Antibody Fv designs against ferrous iron transport protein A

The binder covered a mixed surface on ferrous iron transport protein A from Corynebacterium: a hydrophobic N-terminal strand and its charged neighbours, an acidic loop with a histidine, a short helix, and a further charged loop.

Target: MIAILAEMEKGQRGRLDGIDHDNVSPECYRRFSQLGFREGCSIEITHHTAGGGVVVRVGSSRYALDAHTARAMRLQV

Starting Fv: VH: EVQLVESGGGLVQPKGSLKLSCAASGFTIKHISFNWVRQAPGKGLEWVARIRTKSKNYVTYYADSVKDRFTISRDDSQSMLYLQMNNLKTEDTAMYYCVRDIFTYWGQGTSVTVSS VL: DIQMTQSPASLSASVGETVTITCRASGNIKGYLAWFQQKQGKSPQLLVYNADLLKDGVPSRFSGSGSGTQYSLKINSLQPEDFGSYYCQHYGSHPWTFGGGTKLEIK

In silico complex, binder last:
């Protein structure tokens, strides 16, 4: 099942399916790739933030993603 | 495994109509945009149409060459994409591919021949 | 509409050589560019997206580059399986368009 990261619950995990190119520029996409957001990487939702963002764990690192970015990420659950 | 399987191609006369189908399996389609791309025999690739997701109000886009003759649509509950082709012309003869955004997975294609 | 001019239209090369294929856009496409490989009788397959990002599973001898209106695909140390047709496509604005293609043949 493919889910939108912004709609997933705290503690859920998934593997990155893709990032919507209409909402994320090539430069931003490259930056996410460099941070470990690559096709098939494991992502865990740590908690939601005010304004619709999420904090996620990718490998050993945690990242705060704003609502726009969180709506652009698809995960295979 | 991810699969896209096109069907509905065939031989049709000019000014005729044909509806192509694309069955998606191995993933849920409701959050993914899709395209039709075609390739005339011995020619290059031509983008034909795109349909966005429900969250983007199913917005559609078309190449100028097919605008007002072709309609892309989707049925998320059945995991199906469609291309309704009306008023067909000989230049519409091609292999038609169903492709998910951004072109990460392509079907094997279905052949359309428009000939009298 | 943005047109893609791809060159060369055909190219002969030997296994082990390095080749470069180029695409020029008629307007700024801001890095929204993909490269595809199509082997005879098969569906196209994505190699590079966003100008320089390799699709997972694509060999590292492939690389994309460019910005603005000028883009290139480089293939280092050609292998027998690399011969076929190559296409660029922009997705910077609708309608999306492909380049005319490059047929890469064994010398």

All structures and binding outcomes here were computed, and none was checked by experiment. Numbering runs sequentially along each chain. Binder residues are marked heavy-chain or light-chain, and unmarked residues belong to the target. The starting Fv was the first running best.

Design 1. Heavy-chain F27D and R50H were combined with light-chain K30R and D52L. Heavy-chain F27 had rested on I2 and light-chain K30 had grazed P26, while heavy-chain R50 and light-chain D52 had formed salt bridges with D22 and R30 respectively. Computed binding went down. The new aspartate hydrogen-bonded to Q76 and the M1 backbone, but the histidine found no steady partner, the leucine merely lay against R30, and the arginine stayed peripheral. The lost charge pairs probably outweighed the gains.

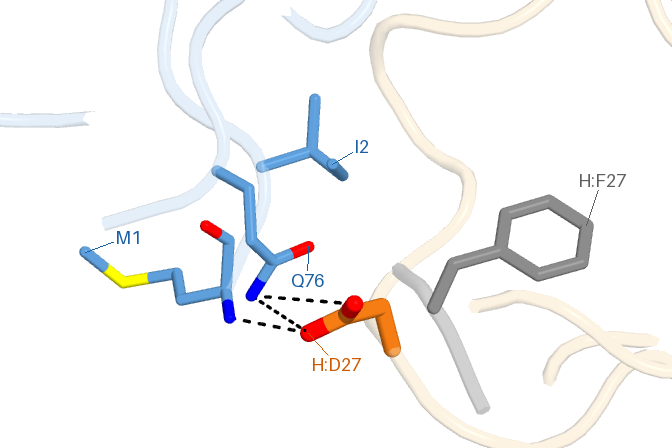
Heavy-chain F27D near M1, I2 and Q76, with the old side chain gray, the new one orange and target residues blue. Throughout, dashed lines are the polar contacts of just the one model drawn; the text counts only contacts that most of the models share.

Design 2. The substitutions were heavy-chain T28L and light-chain Y32F. The threonine, in CDR-H1, had touched M1 and hydrogen-bonded to the I2 backbone, and the tyrosine, in CDR-L1, had leaned on P26. The modelled interaction got weaker. Phenylalanine kept P26 and added S25, whereas leucine kept M1 but had no hydroxyl for the backbone bond, a plausible source of the loss.

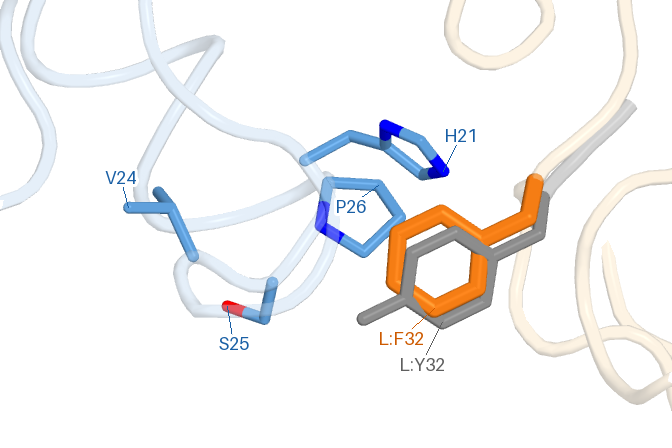
Light-chain Y32F beside H21, V24, S25 and P26.

Design 3. Heavy-chain T28I replaced the same threonine, and heavy-chain R100K changed the CDR-H3 arginine that paired with D17 while sitting near the like-charged R74. Predicted binding was weaker. Lysine preserved the salt bridge, but isoleucine gave up the bond to I2, and heavy-chain I32 came off R74. Matching threonine's branched shape seemed insufficient, though the lysine may also have contributed.

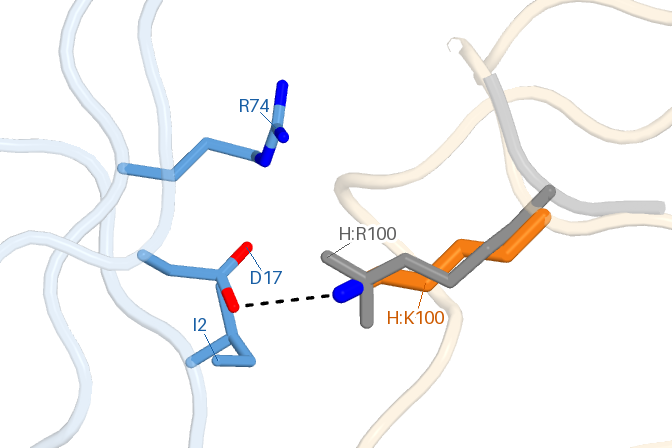
Heavy-chain R100K with I2, D17 and R74.

Design 4. Heavy-chain T28I returned alongside light-chain Y49S, D52H and W96D. Beyond the threonine's hold on M1 and I2, light-chain Y49 had lain against Y29, D52 of that chain had paired with R30, and its W96 had brushed H21. Computed binding fell sharply. The complex could not be placed reliably, so no new contacts could be read. Removing aromatic bulk, a hydrogen bond and a salt bridge together may have been too much.

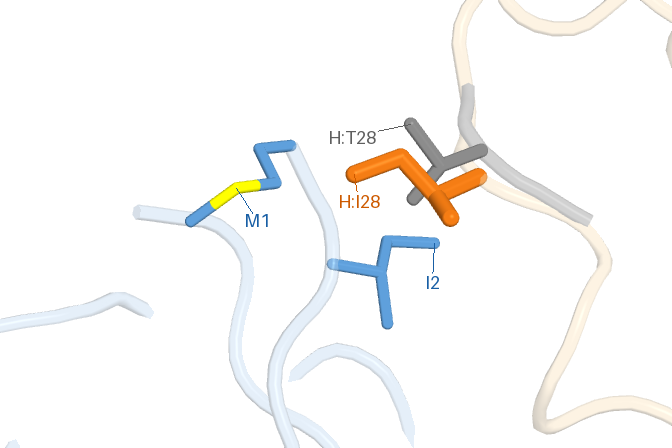
Heavy-chain T28I near M1 and I2, with the variant laid onto the earlier design's pose.

Design 5. Heavy-chain F27G removed the ring that sat on I2, and heavy-chain R100L replaced the partner of D17. The modelled interaction became much weaker. The binder shifted, and heavy-chain G26 and T28 made backbone hydrogen bonds with I2, but glycine hardly reached the target and leucine held no steady contact. Those bonds apparently could not make up for the lost packing and charge pair.

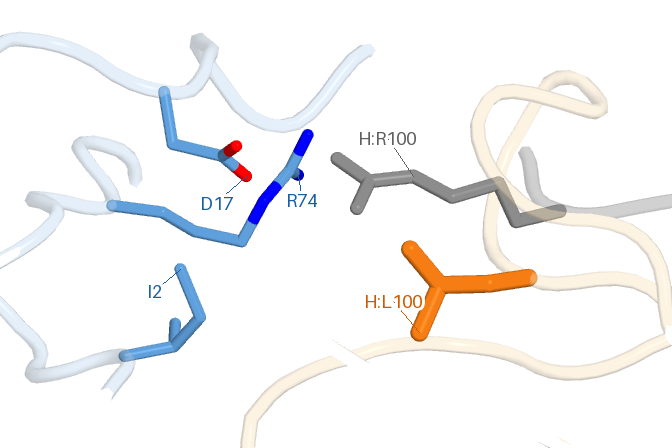
Heavy-chain R100L with I2, D17 and R74.

Design 6. Light-chain K30L changed a residue at the fringe of P26, and light-chain Y91S changed a CDR-L3 ring that pressed against H21. Predicted binding was far weaker. Leucine remained as marginal as the lysine had been, while serine only skimmed H21. Uncovering that histidine was the likelier cause.

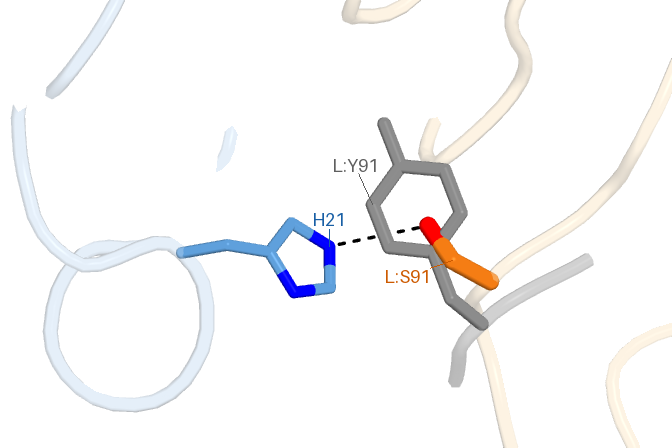
Light-chain Y91S next to H21.

Design 7. Heavy-chain I102G removed a CDR-H3 side chain that had touched H21, and light-chain Y49R replaced the framework tyrosine against Y29. Computed binding went up, making this the running best. Arginine kept the Y29 contact and formed a salt bridge with E39, while light-chain K55 lost its own. Light-chain N50 also reached Y29, and light-chain D56 no longer crowded E39. Arginine's long stem and charged tip plausibly suited this aromatic and acidic pair. Glycine made little contact, and its share of the gain was unclear.

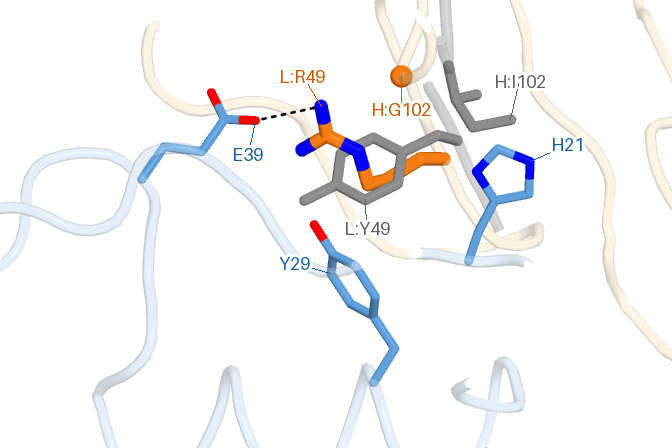
Light-chain Y49R and heavy-chain I102G with H21, Y29 and E39.

Design 8. Heavy-chain H31Y, K56N and T104N came with the light-chain reversion R49Y. The histidine had covered I2, A3 and I4, the lysine and threonine had grazed N23 and E39 respectively, and the arginine had engaged Y29 and E39. The modelled interaction weakened. Heavy-chain Y31 kept the strand contacts and added a hydrogen bond to E7, and neither asparagine made much contact. The E39 salt bridge and the bond from heavy-chain T28 to I2 both disappeared, which probably cost more than E7 offered.

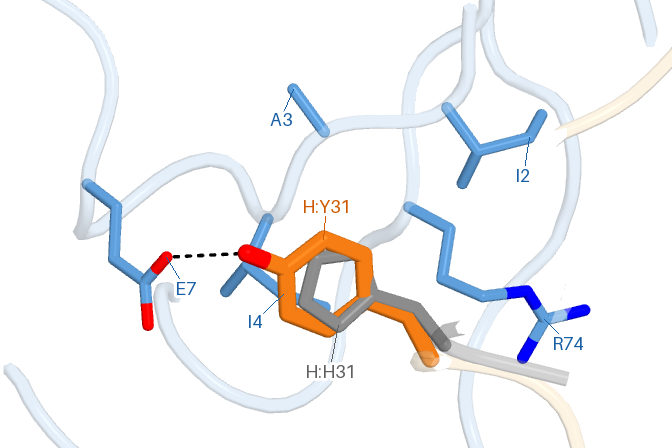
Heavy-chain H31Y among I2, A3, I4, E7 and R74.

Design 9. Heavy-chain R52E reversed a CDR-H2 charge that had paired with D20 and D22, and light-chain D56H altered a residue loosely adjoining R38 and E39. Predicted binding dropped steeply. The histidine gained packing and a backbone hydrogen bond with E39, but the glutamate now faced D22, and light-chain W96 lost its packing on H21. Turning attraction into repulsion at the acidic loop was the likely problem.

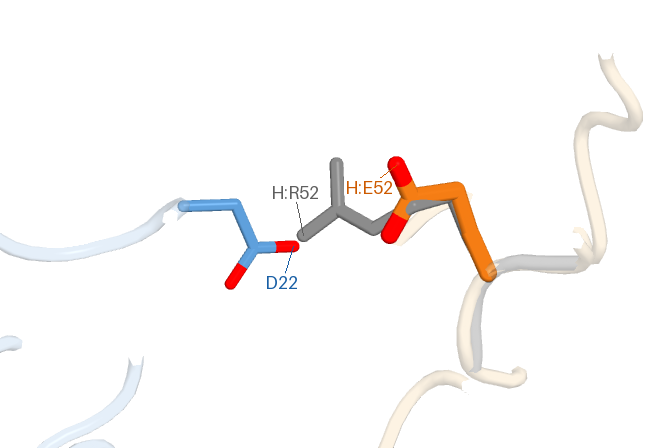
Heavy-chain R52E near D22, with the old binder laid onto the new pose.

Design 10. Heavy-chain F27Q accompanied light-chain Y32H, N50K and D56E. The phenylalanine had contacted I2, the tyrosine P26, and the asparagine P26 and Y29, while the aspartate had only skirted R38 and E39. Computed binding went far down. No dependable binding geometry emerged, so contacts could not explain the result, although making both aromatic positions more polar may have hurt.

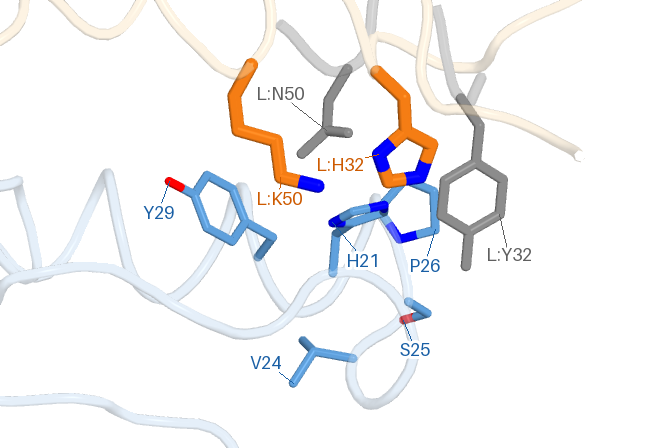
Light-chain Y32H and N50K with H21, V24, S25, P26 and Y29.

Design 11. Light-chain G31F and Y32F changed adjacent CDR-L1 residues, the glycine just reaching P26 and the tyrosine resting on it. The modelled interaction was much weaker, and its geometry was uncertain. Since light-chain Y32F had allowed a defined complex in design 2, suspicion fell on the ring replacing glycine, which could have crowded the helix or distorted the loop.

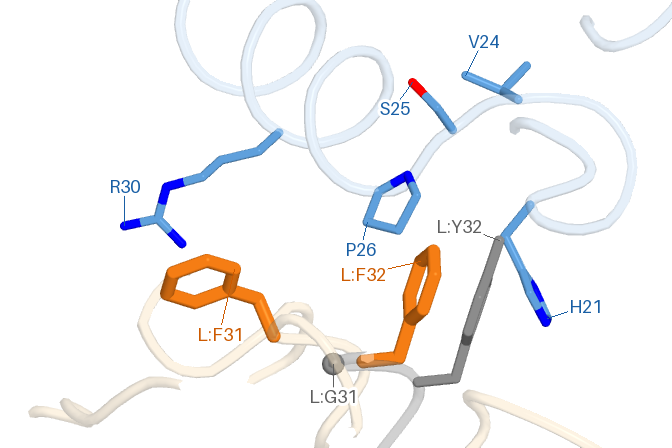
Light-chain Y32F and G31F with H21, V24, S25, P26 and R30.

Design 12. Heavy-chain R100Y and light-chain R49Y replaced the arginines paired with D17 and E39 respectively. Predicted binding was much weaker. The heavy-chain tyrosine hydrogen-bonded to D17 and the light-chain one retained Y29, but both salt bridges were gone, as was the contact of heavy-chain I32 with R74. Neutral rings seemed poor stand-ins for positive charges here.

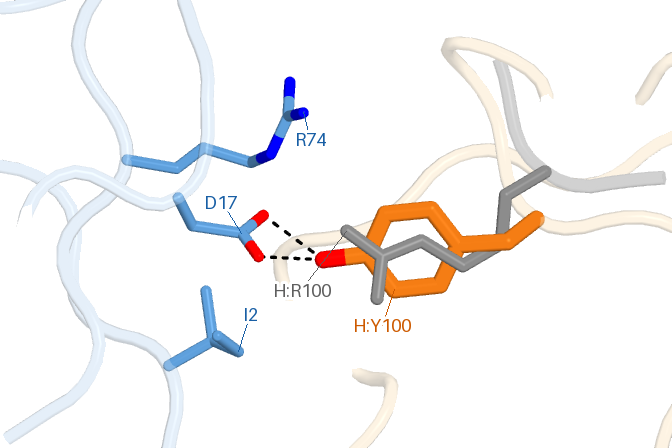
Heavy-chain R100Y with I2, D17 and R74.

Design 13. Light-chain L54D and K55R changed CDR-L2 residues that had no steady target contact in the running best. The modelled interaction got stronger, and this became the running best. Aspartate made a salt bridge and a backbone hydrogen bond with R38, while arginine paired with E39. Although light-chain N50 let go of Y29, an acid and a base side by side plausibly complemented the target's own adjacent charges.

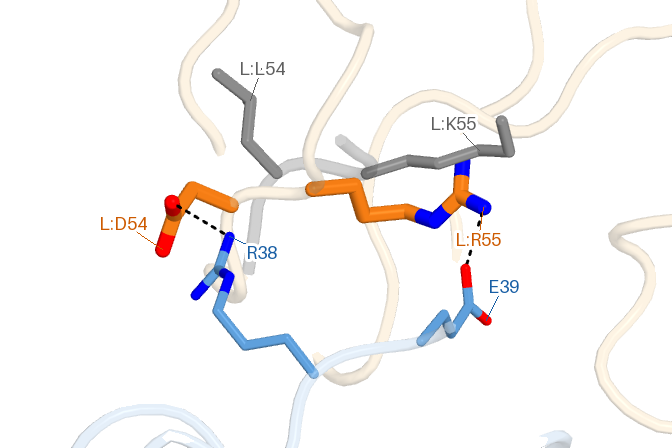
Light-chain K55R and L54D opposite R38 and E39.

Design 14. Heavy-chain I29T, S33T and T104N were joined by light-chain W96Y. The first two positions had no lasting target contact, heavy-chain T104 had by now hydrogen-bonded to E39, and the tryptophan had lain against H21. Computed binding rose, giving a new running best. The new threonines stayed off the target and asparagine kept the E39 bond. Tyrosine hydrogen-bonded to H21, which light-chain Y32 now also touched. A better fit around H21 may have offset heavy-chain D101 approaching the like-charged D20, but no substitution was tested alone.

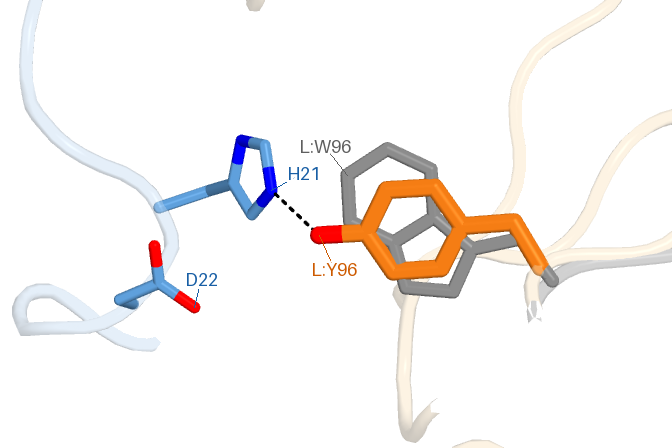
Light-chain W96Y beside H21 and D22.

Design 15. Heavy-chain H31V replaced the histidine spanning I2, A3 and I4, and light-chain Y32E replaced the ring touching H21 and P26. Predicted binding declined. Valine lost A3 and glutamate lost H21, while light-chain N50 traded its packing on P26 for a hydrogen bond to that residue's backbone. Reduced coverage at both patches was the likely reason.

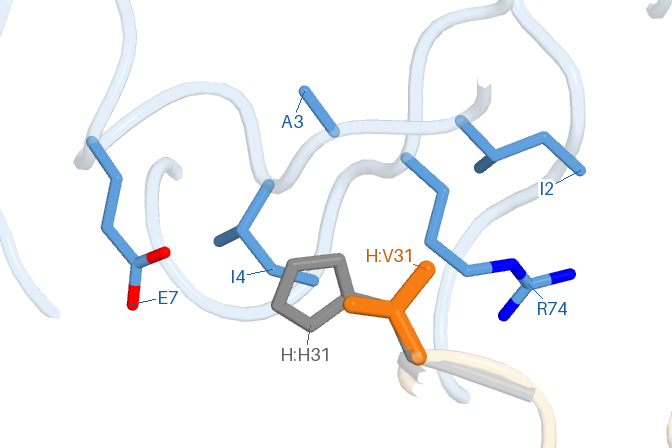
Heavy-chain H31V among I2, A3, I4, E7 and R74.

Design 14 was the overall best, with a confidently modelled interface and much stronger predicted binding than the start. It carried heavy-chain I29T, S33T, I102G and T104N, and light-chain Y49R, L54D, K55R and W96Y.

Final Fv: VH: EVQLVESGGGLVQPKGSLKLSCAASGFTTKHITFNWVRQAPGKGLEWVARIRTKSKNYVTYYADSVKDRFTISRDDSQSMLYLQMNNLKTEDTAMYYCVRDGFNYWGQGTSVTVSS VL: DIQMTQSPASLSASVGETVTITCRASGNIKGYLAWFQQKQGKSPQLLVRNADLDRDGVPSRFSGSGSGTQYSLKINSLQPEDFGSYYCQHYGSHPYTFGGGTKLEIK

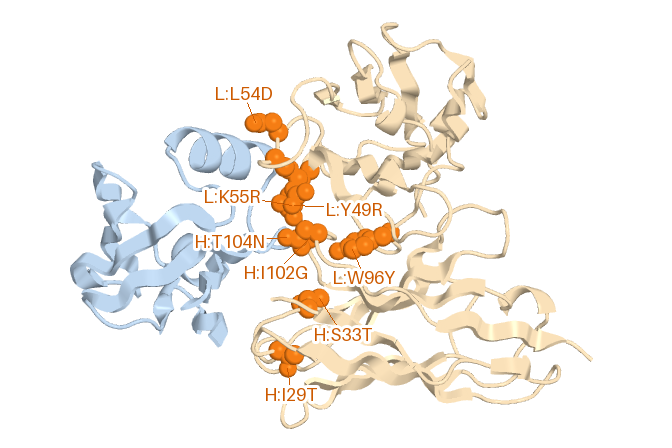
The final complex, with the target pale blue, the binder pale orange and side chains that differ from the start as orange spheres.

Because substitutions always came in groups, the preferences at single positions remain inferences. The predictions favored matched charges: heavy-chain R50 and R52 at the D20/D22 loop, heavy-chain R100 at D17, light-chain D52 at R30, light-chain D54 and D56 at R38, and light-chain R49 and R55 at E39, supported by a hydrogen bond from heavy-chain N104.

Elsewhere they favored rings and well-placed hydroxyls. Heavy-chain F27 and H31 covered the N-terminal strand, with heavy-chain T28 bonding to its backbone. Light-chain Y32, Y91 and Y96 surrounded H21, and the stem of light-chain R49 joined light-chain L53 on Y29. The predictions argued against an acid facing D22, neutral replacements for salt-bridging residues, shrinking the rings over I2 or light-chain Y91, aliphatic residues at heavy-chain 28, and probably bulk at light-chain 31.